# Side-chain variation in a minibinder against an anaerobic ribonucleotide reductase activator

Target sequence: MTSTVRVHATLSDSRANGPGERFVVWFQGCSLACPGCFNPETHGPDAEELSVAELAGRVLARADRWEGITLTGGEPLQQPEAVAELCRRIREGSRLGVLILTGYTRGEIEADPARLAAVADADLVIAGRYNAGLRLGTGLRGSSNKTYWWLTDRYREADLAAVPEAEVRIGADGTLIFTGMEAA

Starting binder sequence: SNGNMKFEVNEEKIVARLPGLVFILDPDDDSISDAEMEENLERFIKGMYEFFEKEGETFLDDVTQEELLEAFLVELRPFNVRRKARKAQ

Co-folded model of the target and the binder:
């Protein structure tokens, strides 16, 4: 059996959502009421619902093309069982790095067994609510009060400093995708 | 001149890197003409300059709209040639 997961969007080959080229998952749903949230469209109920096995399969089919995956969006850790299963499948089936961006603080994650289990297979968690008064546009932190939680030695702060703040994609079909500007 | 702008080009995409910003173009779509692709690119680049200026962002300060567009058009030419060769078959 596999969990279901609610997903707002995915993007292959992103360069502004973590070190190297990444597969990015924007999770759907967020009950955290952070002022100035960059992704308000991810807070509603509208989402693609699919099995975690299917989502993992999309990633693993081309796993040699990316440095890692990035879990972000609304709030990934409000679907902690799905996150745990996804990360475990990715870790078992590939050598991809795992990065989680979350509005929960490290303390809040450690205090909740389901959230703690959800991050067990991550390499890096960037934790904490966005605070517009402490704006920071670099290092994958939208505000300076967010912290790096290094779970392995796969990544270091220099890897994050090299990540561009913004990414603009122009698809051959004329679609425009804009990611990475969480501080603006 | 392309001072702080660096291109990476492979079979699937044209990537322009500027300080703090990456542009990614998928140049290979048989459903649109070369002229449509170039018109779309010009429109999107113009809109991007207007947007970043309005937001007070400095990503594009060291390259003009015309320089960025021309640099992408140069990188598009091999893909246009390849597309024409495919359609001629």
């Amino acid at each position: 059996m596999t969990s279901t997961v609610r997903v707002h969007a995915t993007l292959s080959d992103s360069r502004a959502n973590g070190p190297g080229e990444r597969f990015v998952v924007w999770f759907q749903g967020c009950s955290l009421a952070c002022p100035g949230c960059f992704n308000p469209e991810t807070h509603g109920p509208d989402a693609e619902e699919l099995s975690v096995a299917e989502l993992a399969g999309r990633v693993l089919a081309r796993a040699d093309r990316w440095e890692g995956i990035t879990l972000t969006g609304g709030e990934p850790l409000q679907q902690p069982e799905a996150v745990a299963e996804l990360c475990r499948r990715i870790r078992e089936g590939s050598r991809l790095g795992v990065l989680i961006l979350t509005g929960y603080t490290r303390g809040e994650i450690e205090a909740d067994p389901a959230r703690l289990a959800a991050v067990a297979d991550a390499d890096l968690v960037i934790a904490g609510r966005y605070n517009a008064g402490l704006r920071l546009g670099t290092g994958l932190r939208g505000s300076s009060n967010k912290t790096y939680w290094w779970l392995t030695d796969r990544y270091r702060e220099a890897d994050l400093a090299a990540v561009p703040e913004a990414e603009v994609r122009i698809g051959a079909d004329g679609t425009l995708i804009f990611t990475g500007m969480e501080a603006a | 001149s392309n001072g702080n702008m660096k291109f990476e080009v492979n079979e699937e995409k044209i990537v322009a890197r500027l300080p703090g910003l990456v542009f990614i173009l998928d140049p290979d779509d048989d459903s649109i003409s070369d002229a449509e692709m170039e018109e779309n690119l010009e429109r999107f680049i113009k809109g991007m300059y207007e947007f970043f200026e309005k937001e007070g962002e400095t990503f594009l300060d060291d390259v003009t709209q015309e320089e960025l567009l021309e640099a992408f058009l140069v990188e598009l030419r091999p893909f246009n040639v390849r597309r024409k060769a495919r359609k001629a078959q």

The target is the anaerobic ribonucleoside-triphosphate reductase-activating protein from Actinomycetes. The site centres on its strand A166–G171, flanked by loops and by charged residues including D13, R15, R65 and R135. The 89-residue binder pairs its third strand with this target strand through backbone hydrogen bonds, while its second strand, first helix and loops add side-chain contacts.

All structures and outcomes here are computed predictions, not laboratory results. Each variant is made from and compared with the running best, initially the starting design.

1. Carrying V22T, the design is predicted to be a weaker binder than the running best. Binder V22, in the third strand, hydrogen-bonds through its backbone to target A166 and V168 and rests against target R15, P164 and E167. The variant cannot be placed on the target with confidence. Threonine has nearly the shape of valine but replaces a methyl group with a hydroxyl, which suggests that this position needs a fully nonpolar side chain.

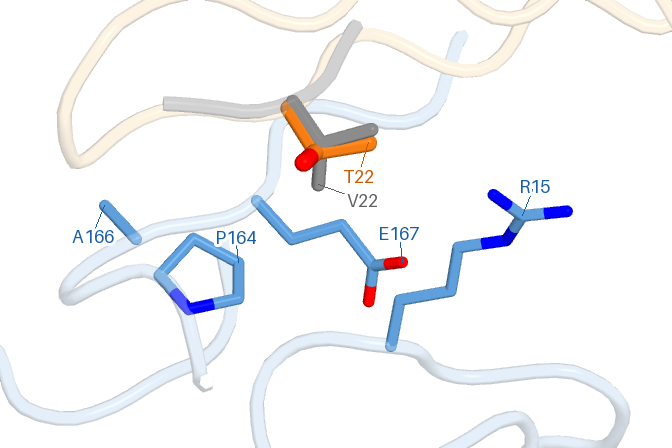
Binder mutation V22T, with the old side chain in gray, the new one in orange and target R15, P164, A166 and E167 in blue. Each close-up shows one of several predicted models, with close polar atoms joined by dashes; the text counts only contacts that most of the models share.

2. The E12Q/F59W mutant is expected to bind less avidly than the running best. Both positions lie in binder loops: E12 forms a salt bridge with target R65, and F59 lies against target E165 and A166. No reliable binding geometry emerges for the variant. Either the lost charge or the larger ring could be responsible, and their effects cannot be separated.

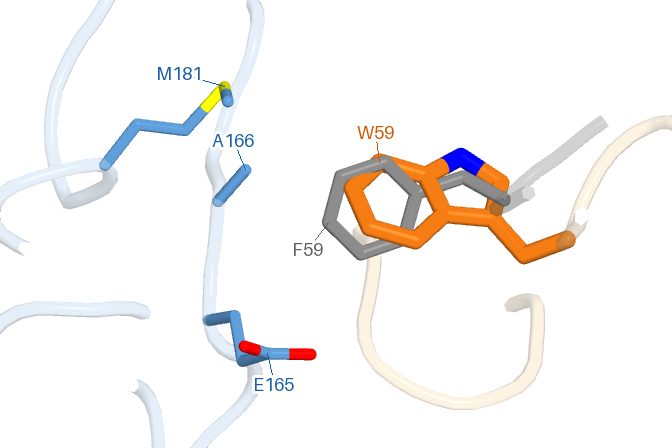
F59W beside target E165, A166 and M181, with the variant laid onto the earlier design's pose.

3. Once E57V is made, the binder is predicted to grip the target far more loosely than the running best does. Binder loop residue E57 forms a salt bridge with target R135, and with valine in its place the arrangement of the complex becomes uncertain. A short, nonpolar side chain is probably a poor match for this charged part of the target.

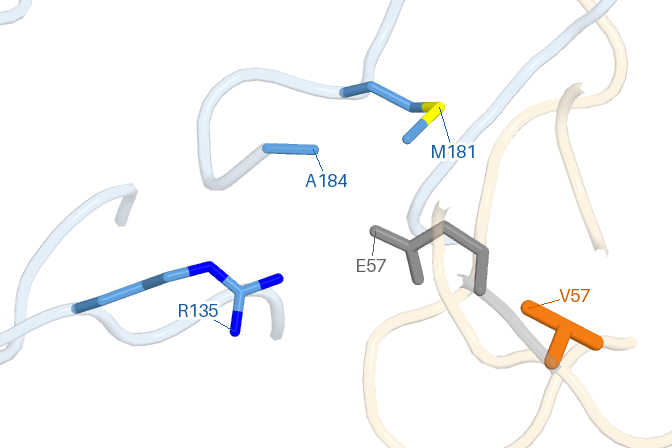
E57V beside target R135, M181 and A184, with the variant laid onto the earlier design's pose.

4. With E8F/K13Q, the modelled binder underperforms the running best by a wide margin. Binder E8, in the first strand, only grazes target R15. Binder K13, in the second, forms a salt bridge with target D13 but also sits near the like charges of target R15 and R169. The variant removes both binder charges and has no dependable placement. An aromatic ring may suit this polar patch badly, although neither mutation is tested alone.

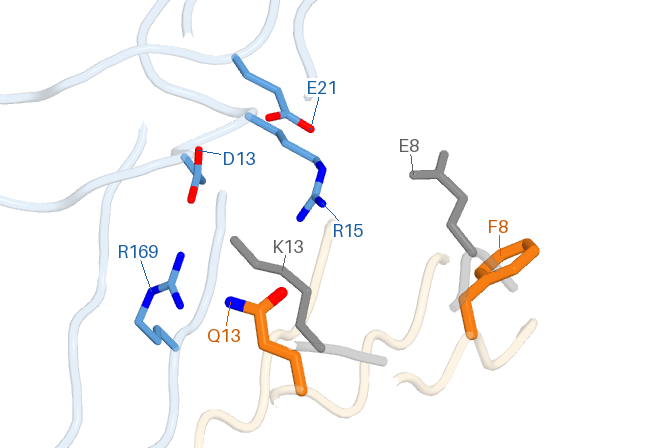
E8F and K13Q with target D13, R15, E21 and R169.

5. There is reason to expect that F51Y makes binding neither stronger nor weaker. Binder F51, in the first helix, leans on target F178, and tyrosine does the same. Elsewhere, binder F44 gains contact with target L176, while binder D26 loses its packing against target A172. The aromatic contact appears to tolerate a hydroxyl without profiting from it, and F51 is retained.

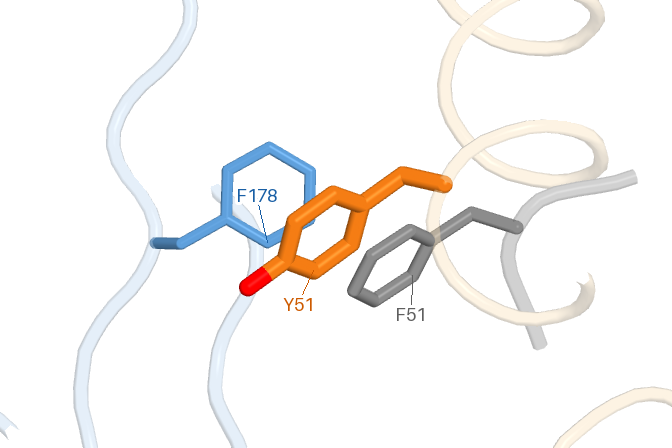
F51Y with target F178.

6. After V15T, the modelled interface is plausibly less stable. Binder V15, in the second strand, lies against target R15, whereas the threonine variant yields no trustworthy pose. Arginine has a hydrocarbon stem beneath its charged tip, and valine may cover that stem better than a polar residue of the same size.

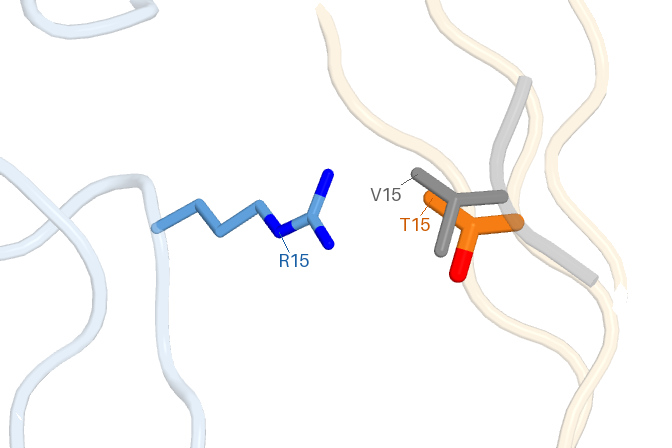
V15T with target R15.

7. Carrying K13S, the design is predicted to bind much as the running best does. Serine makes no steady target contact, so the salt bridge to target D13 disappears along with the proximity to target R15 and R169. Binder D26 gains a salt bridge with target R169 but loses packing against target A172, and binder V15 loses its contact with target R15. These gains and losses may roughly cancel. K13 stays, although its dispensability hints that E8F contributes to the decline in variant 4.

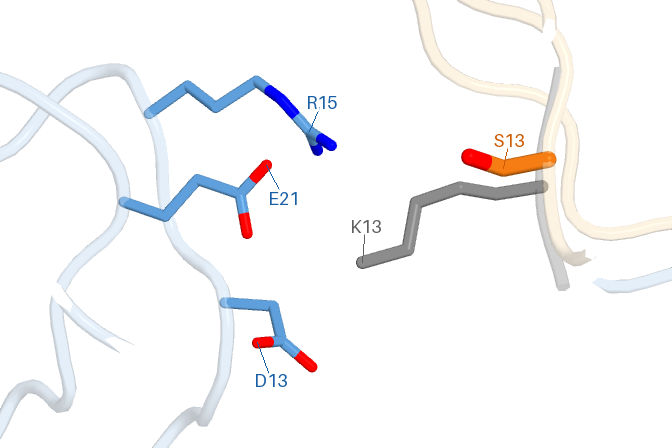
K13S with target D13, R15 and E21.

8. The G20I mutant is expected to bind far less avidly than the running best. Binder G20, in the loop entering the third strand, makes backbone hydrogen bonds with target E165 and A166. With isoleucine, the prediction settles on no clear binding mode. Glycine permits close approaches and backbone angles that a β-branched residue resists, so the mutation probably disrupts this end of the strand pairing.

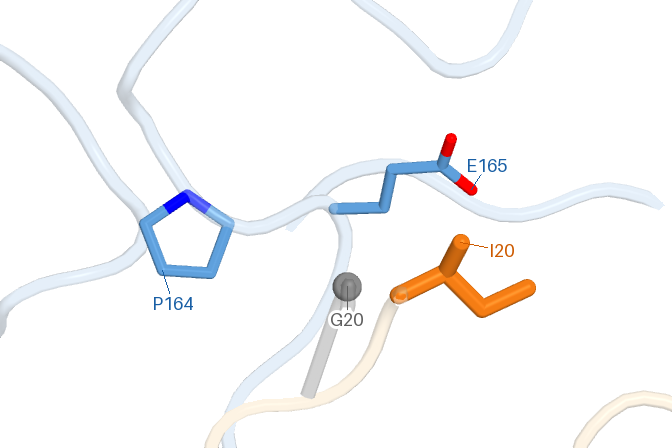
G20I with target P164 and E165.

9. Once I24V is made, the binder is predicted to grip about as tightly as the running best. In the binder's third strand, valine preserves both the backbone hydrogen bonds to target V168 and I170 and the packing against target E167 and R169, although binder K13 loses its salt bridge with target D13. The extra carbon of isoleucine seems to matter little, and the starting design remains the running best.

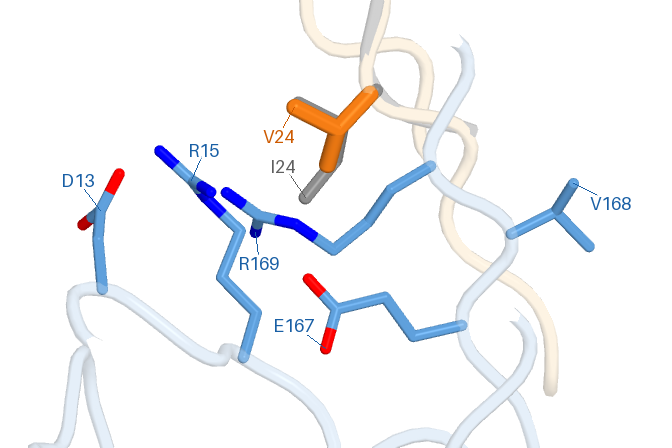
I24V with target D13, R15, E167, V168 and R169.

10. With F44G, the modelled binder outperforms the running best by a wide margin. Binder F44, in the first helix, presses against target I170 and G174, whereas glycine only brushes these and target L176. Binder N40 now hydrogen-bonds to the backbone of target A172 and contacts target D173, whose backbone also accepts a hydrogen bond from binder R43. In exchange, binder D26 loses its backbone bond to target I170 and its packing against target G171 and A172. Removing the ring may let the helix settle closer to the target loop. F44G is carried forward.

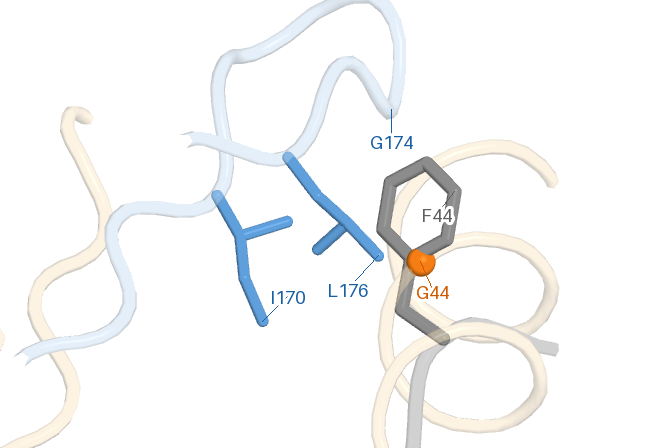
F44G with target I170, G174 and L176.

11. There is reason to expect that E12D/F52D makes binding weaker than in the new running best. Aspartate at binder position 12 keeps the salt bridge with target R65. At position 52, in the first helix, phenylalanine covers target V168 and F178, but aspartate finds no lasting partner. Binder F23 gains contact with target I170, apparently without compensating. Placing a charge beside a hydrophobic patch is the likelier cause, though F52D is not isolated.

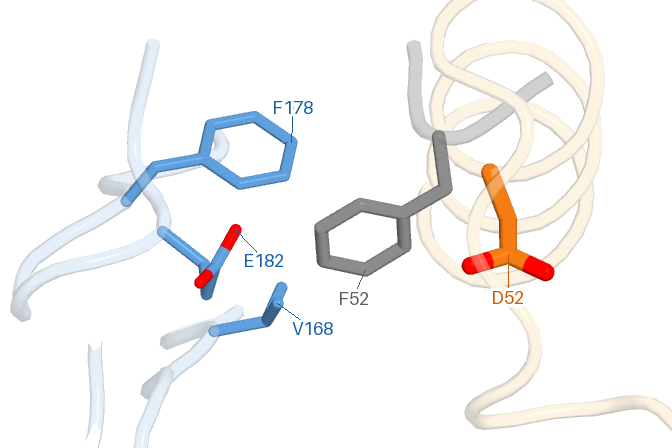
F52D with target V168, F178 and E182.

12. After L21R/M37Q, the computed interface is plausibly as stable as before. Binder L21, in the third strand, contacts target A166, and binder M37, in the first helix, contacts target A172; both replacements merely skim the target. Binder D26 regains its backbone bond to target I170, while binder F51 and F52 lose contact with target F178 and V168, respectively. The restored bond may offset the thinner packing. Neither mutation is kept.

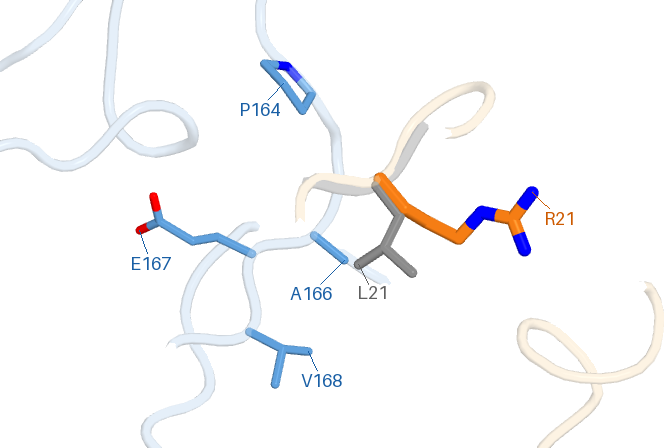
L21R with target P164, A166, E167 and V168.

13. Carrying L21V, the design is predicted to bind no differently from the running best. Valine meets target A166 as leucine does, and binder D26 again recovers its backbone bond to target I170. Together with the preceding variant, this suggests that binder position 21 is permissive about side-chain size and charge. Leucine remains.

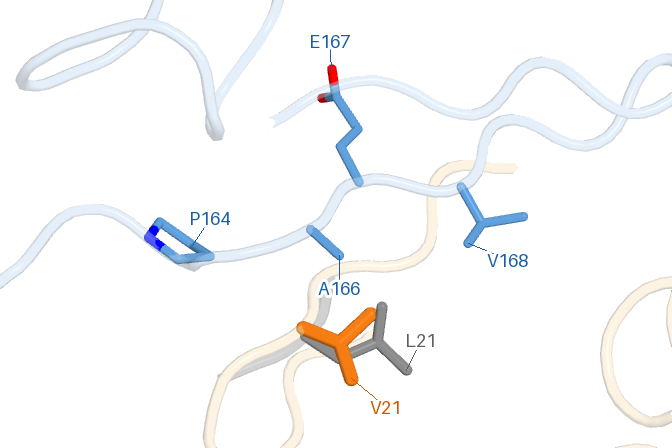
L21V with target P164, A166, E167 and V168.

14. The I45F mutant is expected to bind about as well as the running best. Binder I45, in the first helix, scarcely reaches target I170, whereas phenylalanine sits against both target I170 and L176. Binder I32 and F72 gain contacts with target D173 and I170, respectively, and the hydrogen bond from binder N40 shifts from target A172 to D173. However, binder R43 loses its bond to target D173, and binder F51 parts from target F178. The larger ring seems to redistribute contacts without net benefit and is not adopted.

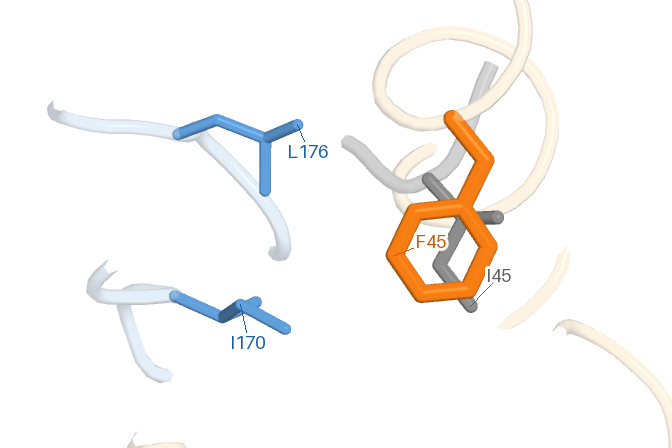
I45F with target I170 and L176.

15. Once F59D is made, the binder is predicted to grip more loosely than the running best. The binder's loop phenylalanine, which lies against target E165 and A166, gives way to a negative charge near target E165. The salt bridge between binder E57 and target R135 also disappears, although binder F23 gains contact with target I170. Lost packing and charge repulsion together offer a likely explanation.

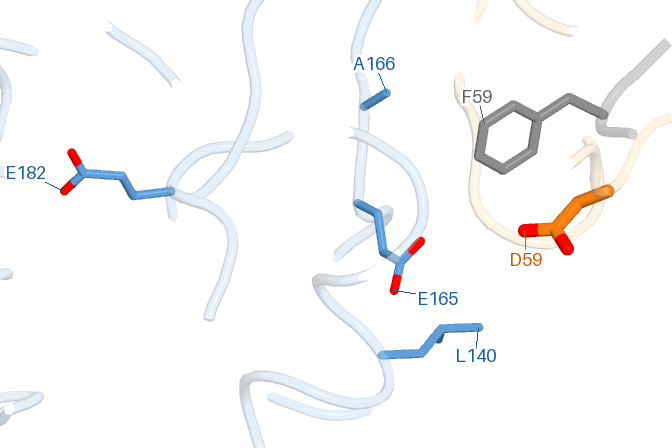
F59D with target L140, E165, A166 and E182.

16. With I24T/E57K, the modelled binder outperforms the running best. Binder T24 keeps the backbone bonds to target V168 and I170 and the contact with target R169, but no longer lies against target E167. Binder K57 forms a salt bridge with target E182, despite sitting near the like charge of target R135. Binder K13 gains packing against target D13 and loses a salt bridge with target E21. Read alongside E57V, this suggests that binder position 57 accepts either charge if the side chain reaches a partner. Neither mutation can be credited alone, and both are carried forward.

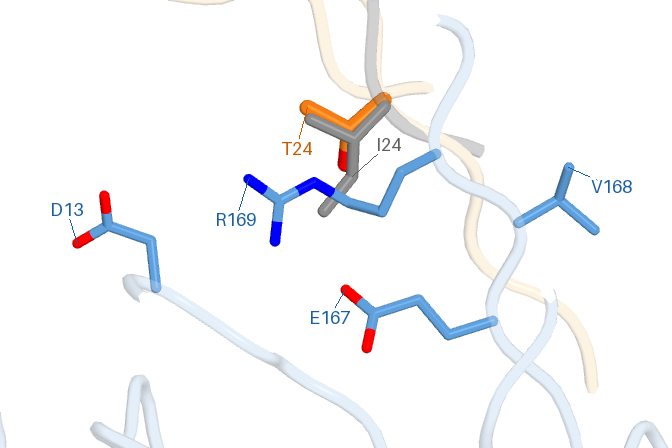
I24T with target D13, E167, V168 and R169.

17. There is reason to expect that R17S makes binding stronger. Binder R17, in the second strand, holds a positive charge near target R15, whereas serine is neutral and makes only glancing contact. Binder K13 recovers its salt bridge with target E21, and binder L25 reaches target G171. Against this, binder E12 approaches the like charge of target D13, binder K13 loses packing there, and binder D29 and N40 lose packing against target A172. Relief of repulsion between the arginines is the simplest interpretation. R17S is kept.

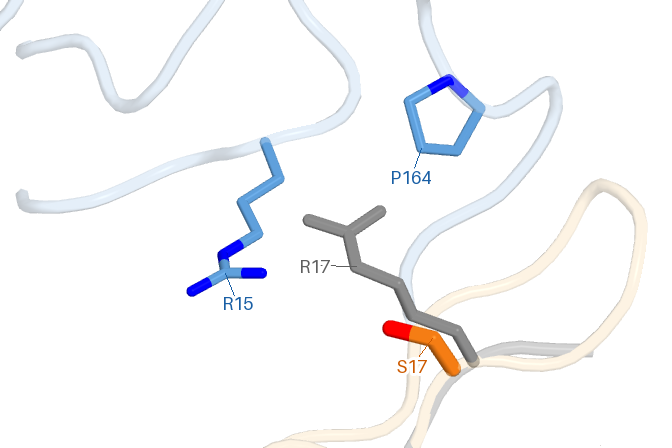
R17S with target R15 and P164.

The best design overall carries R17S/I24T/F44G/E57K. It ranks far above the starting design, and its interface is predicted with confidence.

Final binder sequence: SNGNMKFEVNEEKIVASLPGLVFTLDPDDDSISDAEMEENLERGIKGMYEFFEKEGKTFLDDVTQEELLEAFLVELRPFNVRRKARKAQ

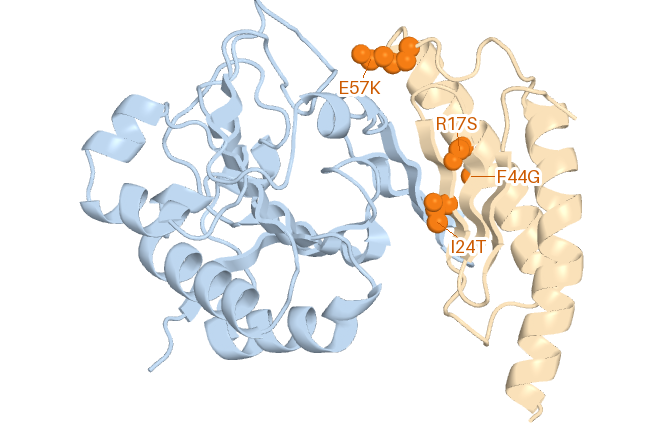
The final complex, with the target in pale blue, the binder in pale orange and the side chains that differ from the start as orange spheres.

The predictions favor a binder that pairs its backbone with target E165–I170, using glycine at position 20 and a nonpolar valine at 22, while positions 21 and 24 allow more variety. Around this strand, they favor hydrophobic cover: binder V15 against target R15, binder M48, F51 and F52 over target V168 and F178, and binder F59 beside target E165 and A166. Glycine is strongly preferred to phenylalanine at binder position 44, probably because it lets the helix engage target A172 and D173.

At the margins, the predictions favor a small neutral residue at binder position 17 and a long charged one at 57 that can reach target R135 or E182. The best design also keeps an acid at position 12, facing target R62 and R65. The binder features to avoid are bulk at 20, threonine at 15 or 22, arginine at 17, valine at 57, and aspartate at 59 and probably also at 52.